# Tuning a nanobody against a DhaL domain protein

The target is a DhaL domain-containing protein from Streptomycetaceae: MDDTTPLLTAVDRLADRLRALPQSRLRAGAAAEGLALARELSARAQRLEEPGTPPRIMPDAGLFVVADQVAVAGHDLVHALERAPGGSGGGRVAQGVTEAVALVVETAGRCGV

The starting binder is a nanobody: EVQLVESGGGLVQAGGSLRLFCAASGFTISNYSMAWLRQAPGKRREWVAYITDDGAAIYADSVRDRFTISRDNAKNTVSLQMNSLKPEDTAIYFCAAGPRRRAYGYTDEDGYDHWGQGTQVTVSS

Predicted starting complex, target first:
Amino acid sequence: MDDTTPLLTAVDRLADRLRALPQSRLRAGAAAEGLALARELSARAQRLEEPGTPPRIMPDAGLFVVADQVAVAGHDLVHALERAPGGSGGGRVAQGVTEAVALVVETAGRCGV
Amino acid sequence: EVQLVESGGGLVQAGGSLRLFCAASGFTISNYSMAWLRQAPGKRREWVAYITDDGAAIYADSVRDRFTISRDNAKNTVSLQMNSLKPEDTAIYFCAAGPRRRAYGYTDEDGYDHWGQGTQVTVSS
């Protein structure tokens, strides 16, 4: 029941859509939105795997790298959720998936994709 | 003993291609993120490409669209296809294995647990 597939699907779809955007759209805000998402997904993965350690921030590496940053950060979070101690029922994993999917969908909307 | 062994380096003309291989022994790469880094003469080692344990990849902007990182968990290998090579790509190339949690720090060499000894790539003009 602790299914991370929706998060993986949402992340990969957004990354593909960002790769397809022209430079003008990336510059107009889509890259900034994508980087913010990648940073949040990475921070969530880090908090799961290294609780008590302040998350490190993914660097700004330019407009055309952002799609890849979203992809790798999302895959890290999927992995962290799959290995998190879920206890009985896995409710924390399911909530983590639901929250992260919402962030991805919201970001896609802000980017117009 | 844990080892990463790079191969496939050599001398190539500008515009040419090379494929580097990295063979792991003493551990399985299936739960590791993997990366290629390079060090040009007189320069700091810099990250080139990174791949998650399940196949998502990211590249340095200087090699984007020219280099492709791939992994074969069944063969315990990672490769780097390098196309459209430039003299600026001349460097010793290192394979590195890190924990799967590398997206935030994919450029940080001190976050990798295992390193190869490197293979020389020389691109002549």
């Amino acid at each position: 029941m602790d299914d991370t597939t929706p998060l993986l699907t949402a992340v990969d779809r957004l990354a593909d859509r960002l790769r397809a955007l022209p430079q003008s759209r990336l510059r107009a805000g889509a890259a900034a939105e994508g980087l913010a998402l990648a940073r949040e997904l990475s921070a969530r993965a880090q908090r799961l795997e290294e609780p008590g350690t302040p998350p490190r921030i993914m660097p700004d590496a330019g407009l055309f790298v952002v799609a890849d940053q979203v992809a790798v950060a999302g895959h890290d979070l999927v992995h962290a959720l799959e290995r998190a101690p879920g206890g009985s029922g896995g409710g924390r994993v399911a909530q983590g998936v639901t929250e992260a999917v919402a962030l991805v969908v919201e970001t896609a909307g802000r980017c117009g994709v | 003993e844990v080892q990463l062994v790079e191969s496939g380096g050599g001398l190539v003309q500008a515009g040419g291609s090379l494929r580097l291989f990295c063979a792991a022994s003493g551990f399985t790469i299936s739960n590791y993120s993997m990366a290629w880094l390079r060090q040009a003469p007189g320069k700091r080692r810099e990250w080139v490409a990174y791949i998650t344990d399940d196949g998502a990849a990211i590249y340095a902007d200087s090699v984007r669209d020219r280099f492709t990182i791939s992994r074969d968990n069944a063969k315990n290998t990672v490769s780097l296809q390098m196309n459209s090579l430039k003299p600026e790509d001349t460097a010793i190339y290192f394979c590195a294995a890190g924990p799967r949690r590398r997206a935030y720090g994919y450029t940080d060499e001190d976050g990798y647990d295992h390193w190869g000894q490197g293979t020389q790539v020389t691109v002549s003009s």

The site on the target is mostly helical. It includes hydrophobic Phe64, Val65 and Val72, polar Gln46, Gln69, His75 and His79, and charged Glu49, Asp68, Asp76 and Arg83. A loop adds Arg56, Met58, Pro59 and Ala61.

All structures here are models, so read every effect on binding as a prediction, not a measurement. Residues are numbered sequentially along each chain, without an antibody numbering scheme. Each variant is compared with the baseline, the best design so far.

## Ala103Asp

Ala103, in the binder's CDR3 loop, nestles against target Met58, Val72, Ala73 and Asp76, and its backbone hydrogen-bonds to Asp76. Changing it to aspartate is predicted to diminish binding sharply.

The variant has no reliable bound structure. A plausible cause is the cost of burying a negative charge among hydrophobic side chains and beside another aspartate.

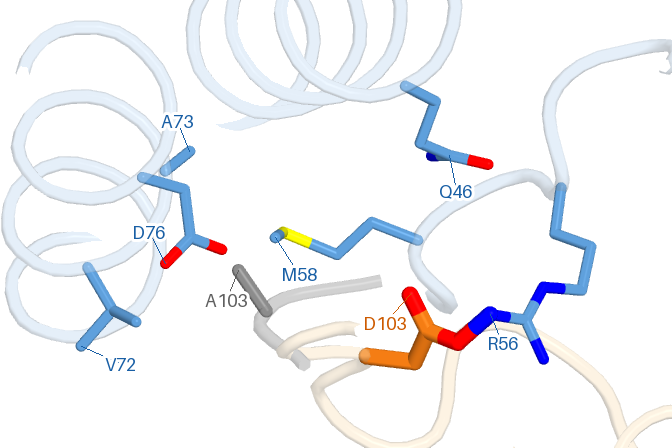
Ala103Asp near target Met58, Val72, Ala73 and Asp76, with the old side chain in gray, the new one in orange and target residues in blue. Here and below, any dashes link polar atoms that lie close in one sampled model; some don't hold up in repeat predictions, and the text doesn't count them.

## Ala103Tyr

The same alanine, with its contacts around target Met58 and Val72, now becomes tyrosine. Predicted affinity is much lower.

Again, the binder cannot be placed with confidence. Tyrosine is uncharged, which suggests that bulk is a problem in its own right.

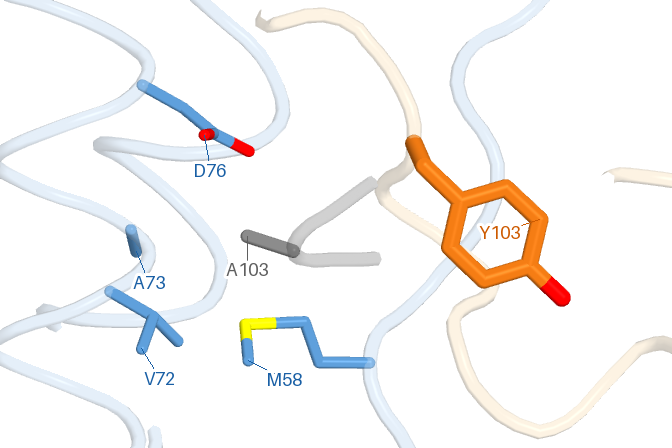
Ala103Tyr overlaid on the baseline pose, with target Met58, Val72, Ala73 and Asp76.

## Ala103Leu

Leucine offers a purely hydrophobic replacement for the alanine lying against target Met58, Val72 and Ala73. The mutation is computed to be strongly unfavorable.

No dependable pose emerges. Leucine's chemistry should suit those neighbors, so the likeliest obstacle is lack of room. Ala103 stays.

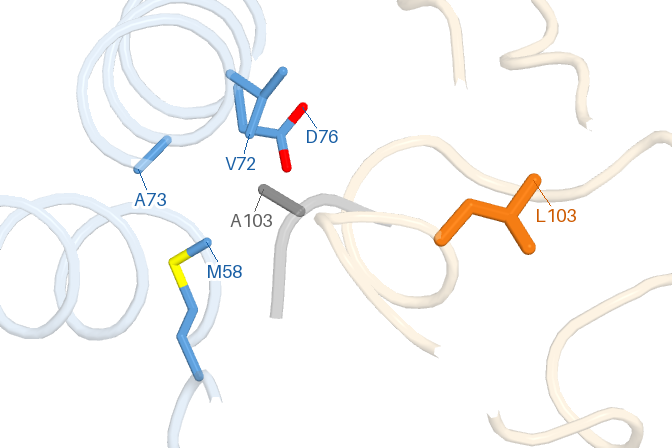
Ala103Leu superimposed on the baseline pose, beside target Met58, Val72, Ala73 and Asp76.

## Thr52Ser and Tyr104Trp

Thr52 in CDR2 rests on target Val72, while Tyr104 in CDR3 lies against target Gln46 and Arg56. Changing them to serine and tryptophan, respectively, is predicted to boost binding, and both mutations enter the baseline.

Trp104 keeps the tyrosine's partners, while Ser52 makes no lasting contact. Binder Asp54 gains packing and a hydrogen bond with target His79, although binder Ile58 and Arg101 lose some contacts. The broader indole ring may cover its partners better, or the smaller serine may let CDR2 settle differently. Neither mutation can be credited alone.

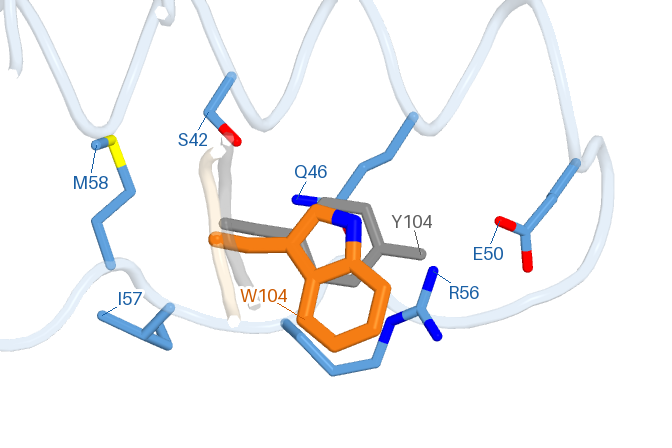
Tyr104Trp among target residues including Gln46, Arg56 and Met58.

## Tyr106Asn and Thr107Leu

In CDR3, Tyr106 contacts target Pro59 and Gln69 and hydrogen-bonds to the latter, while Thr107 only grazes Pro59. With asparagine at 106 and leucine at 107, predicted affinity is far lower, so the baseline stands.

The modeled complex is too uncertain to interpret. Asparagine can form hydrogen bonds but probably cannot replace the ring's packing surface, though the leucine could also be responsible.

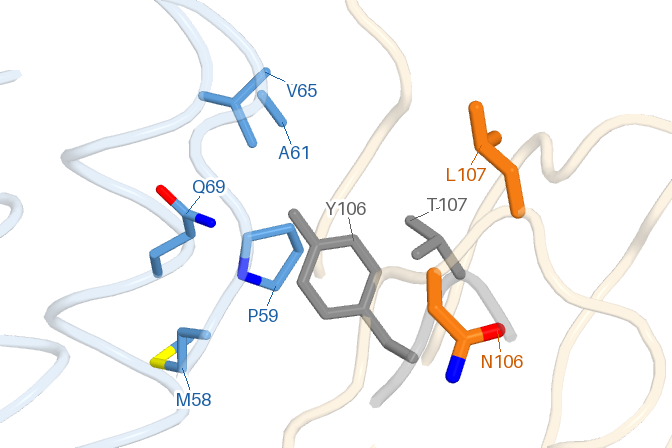
Tyr106Asn and Thr107Leu overlaid on the baseline pose, near target Pro59, Ala61, Val65 and Gln69.

## Tyr50Leu

Tyr50 in CDR2 makes only glancing contact with target Val72. Replacing it with leucine is predicted to diminish binding greatly.

Leu50 has no stable contact with the target. Farther away, binder Arg101 loses its salt bridge to target Asp76, while binder Arg102 gains one to target Glu50. These shifts suggest that the tyrosine helps position the binding loops.

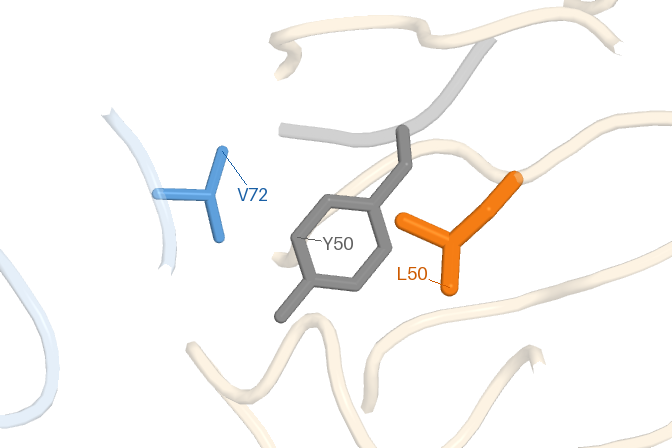
Tyr50Leu beside target Val72.

## Tyr50Trp

Here the tyrosine that brushes target Val72 gives way to a larger aromatic, tryptophan. This is computed to be highly unfavorable.

Trp50 does pack against Val72, and binder Arg64 gains a salt bridge to target Asp68. However, binder Asp54 loses contacts with target His75 and His79. Both replacements at position 50 disturb other residues, so tyrosine may have the shape that best supports its neighbors. It is retained.

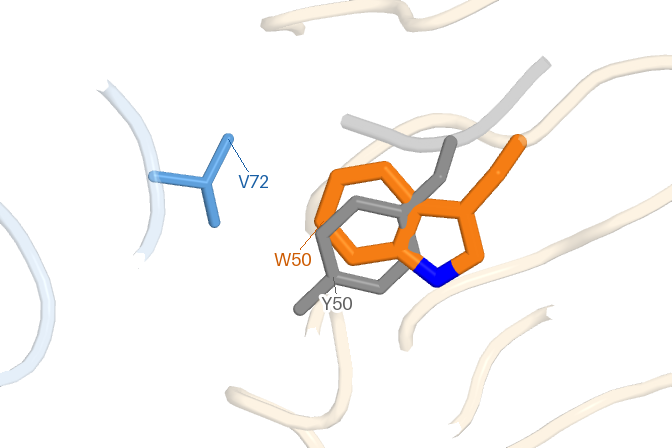
Tyr50Trp next to target Val72.

## Ile58Met

Ile58 in CDR2 sits against target Asp68 and Val72. With methionine in its place, predicted affinity is lower, and the mutation is dropped.

The methionine keeps both partners and also reaches target Val65 and Gln69, so contacts alone do not explain the decline. Isoleucine's stiffer, beta-branched side chain may fit more snugly or cost less to hold still.

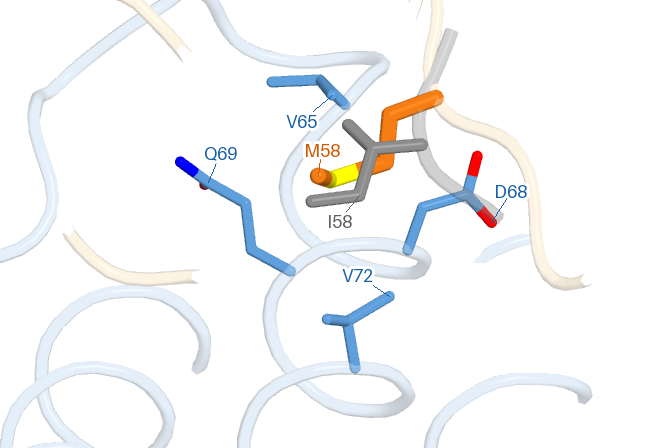
Ile58Met with target Val65, Asp68, Gln69 and Val72.

## Asp54His

Asp54 in CDR2 packs against target His75 and His79 and hydrogen-bonds to both. Substituting histidine is predicted to boost binding, and this variant becomes the baseline.

His54 still lies against both histidines but now hydrogen-bonds to target Asp76. Binder Arg101 regains a salt bridge to target Glu49, while binder Ala103 loses its packing on target Val72 and its backbone bond to Asp76. The benefit may come from removing a negative charge near Asp76 while keeping a polar group there.

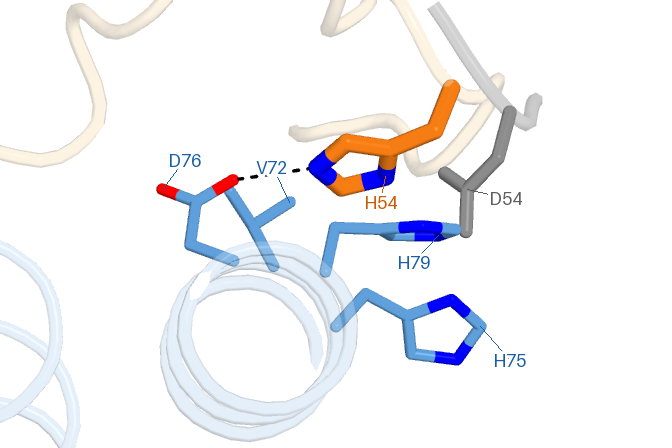
Asp54His with target Val72, His75, Asp76 and His79.

## Ile58Leu

In this baseline, binder Ile58 touches target Asp68, Gln69 and Val72. Exchanging it for its isomer leucine is computed to be very unfavorable.

Leu58 touches the same residues, though binder Arg101 loses its salt bridge to target Asp76. The local contacts offer no explanation. Leucine and methionine both lack beta branching, which hints that exact shape matters. Isoleucine remains.

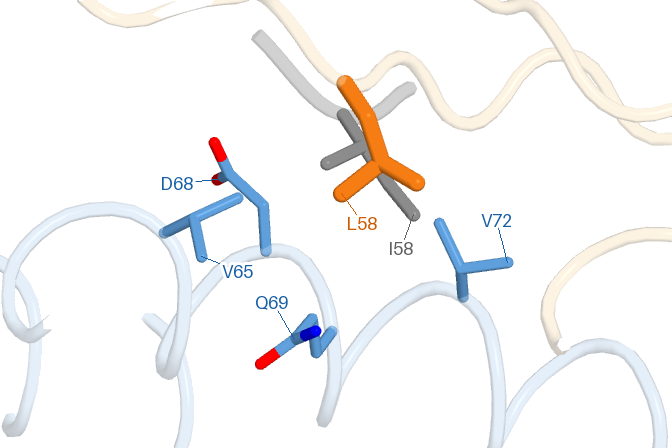
Ile58Leu against target Val65, Asp68, Gln69 and Val72.

## Asp53Asn and Arg101Tyr

Asp53 in CDR2 just reaches target Arg83. Arg101 in CDR3 forms salt bridges with target Glu49 and Asp76, while also lying near the positive Arg83. With asparagine at 53 and tyrosine at 101, predicted affinity is much lower, and neither is kept.

Asn53 has no persistent contact. Tyr101 packs against target Glu49, Asp76 and His79 but cannot form salt bridges. Losing those charge pairs is the likely cause, although the two mutations' effects cannot be separated.

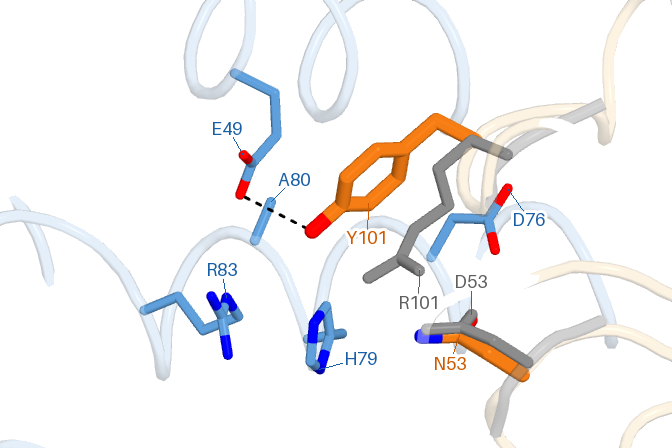
Arg101Tyr and Asp53Asn near target Glu49, Asp76, His79 and Arg83.

## Ala103Trp

Binder Ala103 now only skims target Ser42, Met58, Pro59, Val72 and Asp76. Putting tryptophan there is predicted to diminish binding severely.

Trp103 merely brushes target Arg56. Its neighbor Trp104 moves from target Gln46 to Ser42 and Val72, and binder Arg101 loses its hold on target Asp76. The ring seems to rearrange CDR3 for lack of space, so light contact need not mean an empty pocket. Alanine stays.

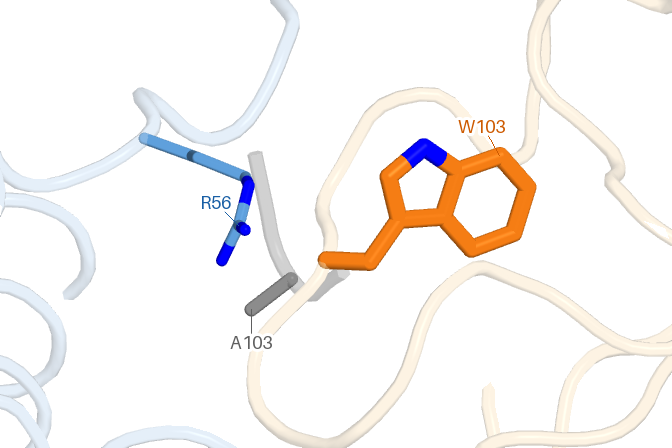
Ala103Trp near target Arg56, with the baseline binder overlaid on the variant's pose.

## His54Leu

Binder His54 lies against target His75 and His79 and hydrogen-bonds to target Asp76. Leucine at this position is computed to be strongly unfavorable, so histidine is kept.

Leu54 preserves the packing, but its side chain cannot hydrogen-bond. Binder Ala103 recovers its earlier contacts with Val72 and Asp76, yet binder Tyr59, Asp61 and Arg101 lose interactions with target Asp68, Phe64 and Asp76, respectively. This polar patch appears to need a polar partner.

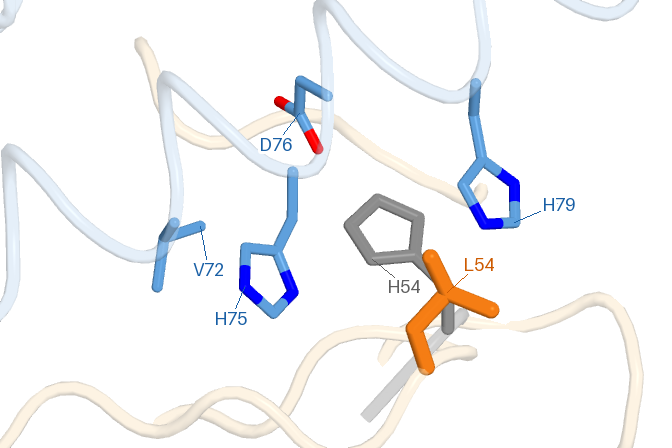
His54Leu with target Val72, His75, Asp76 and His79.

## Arg100Leu

Arg100 in CDR3 forms a salt bridge with target Glu49 but also sits near the like-charged target Arg83. When it becomes leucine, predicted affinity is lower.

Leu100 makes no sustained contact, and binder Arg101 loses its bridge to target Asp76. The lost attraction probably outweighs any relief from repulsion. Arg100 remains.

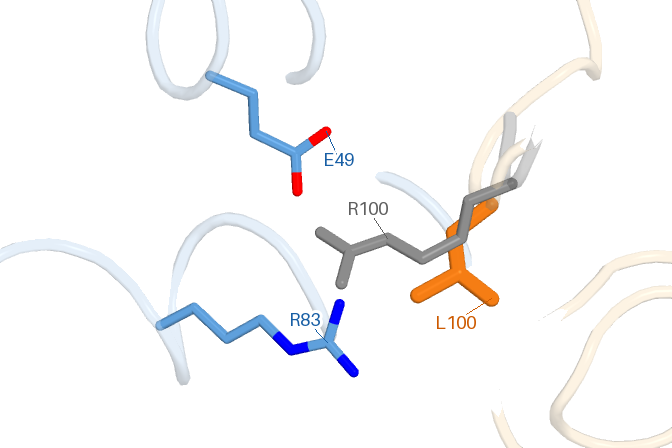
Arg100Leu with target Glu49 and Arg83.

## Tyr106Phe

Binder Tyr106 rests on target Pro59 and hydrogen-bonds to target Gln69. Phenylalanine keeps the ring and removes the hydroxyl. The mutation is computed to be favorable and joins the baseline.

Phe106 packs against target Pro59, Ala61, Val65 and Gln69. Without a hydroxyl to accommodate, the ring can probably settle further into this largely nonpolar patch, more than repaying the lost hydrogen bond. The gain comes even though binder Asp53 now lies near the like-charged target Asp76.

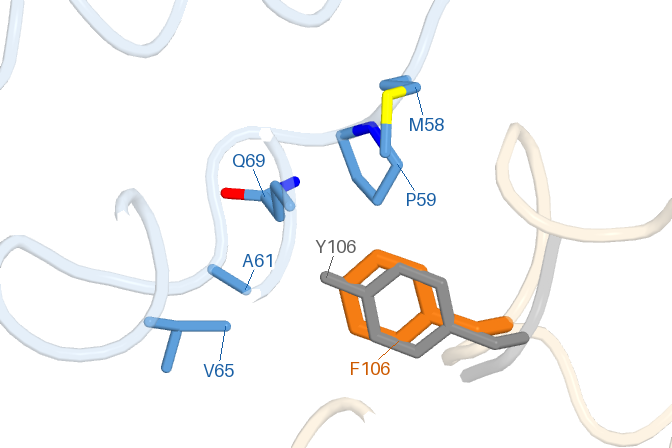
Tyr106Phe among target Met58, Pro59, Ala61, Val65 and Gln69.

## Trp104Met

Binder Trp104 lies across target Gln46, Arg56 and Met58. Replacing it with methionine is predicted to diminish binding, so tryptophan stays.

Met104 reaches the same residues, so no missing partner explains the result. A thin, flexible chain may simply cover them less well than a broad ring.

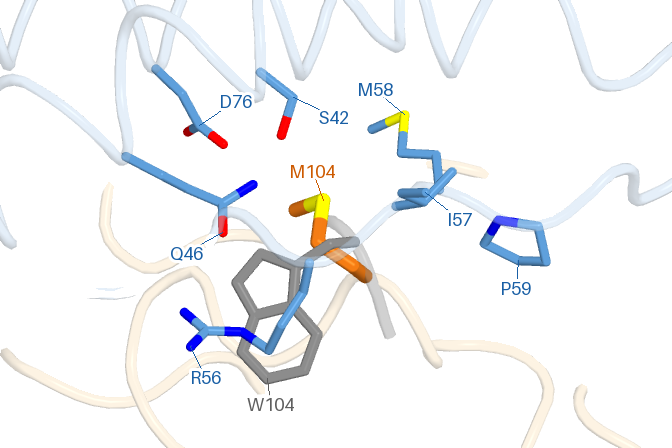
Trp104Met with target residues including Gln46, Arg56 and Met58.

## The resulting design

The best design carries Thr52Ser, Asp54His, Tyr104Trp and Tyr106Phe. Its predicted affinity is much higher than that of the starting nanobody, and its interface is modeled with confidence.

Its sequence is: EVQLVESGGGLVQAGGSLRLFCAASGFTISNYSMAWLRQAPGKRREWVAYISDHGAAIYADSVRDRFTISRDNAKNTVSLQMNSLKPEDTAIYFCAAGPRRRAWGFTDEDGYDHWGQGTQVTVSS

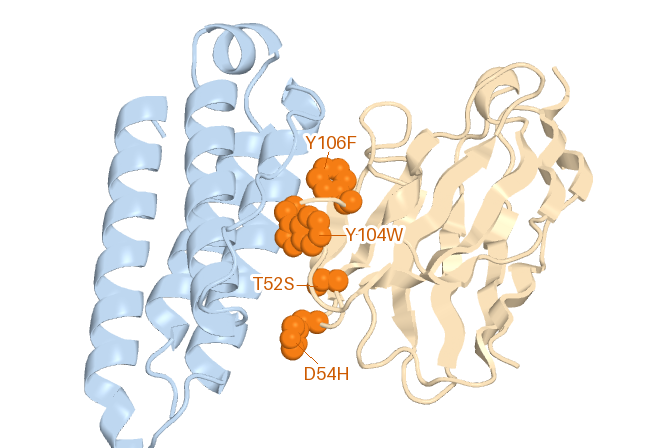
The final complex, with the target in pale blue, the binder in pale orange and side chains that differ from the start as orange spheres.

## What this target wants from a binder

In CDR3, the predictions favor aromatic packing and positive charge. Phenylalanine at 106 suits the patch around target Pro59, Ala61 and Val65, and a broad ring at 104 covers target Gln46, Arg56 and Met58. Binder Arg101 pairs with target Glu49 and Asp76, and arginine is also preferred to leucine at 100. Position 103 is best kept as alanine, since every larger residue tried there fares far worse.

In CDR2, the models favor tyrosine at 50 and isoleucine at 58, the latter against target Asp68, Gln69 and Val72. Histidine is preferred at 54, where it packs on target His79, although its hydrogen bond to Asp76 does not persist in the final model. Further support comes from binder Ala56 on target Val72 and His75, the backbone of binder Tyr59 on target Asp68, and framework Asp61 and Arg64 on target Phe64.

The predictions argue against bulk at 103, a purely hydrophobic side chain at 54, and changes that break Arg101's bridge to target Asp76, a loss shared by many unfavorable variants. They also caution against chasing extra contacts, since methionine at binder position 58 touches more of the target yet has lower predicted affinity.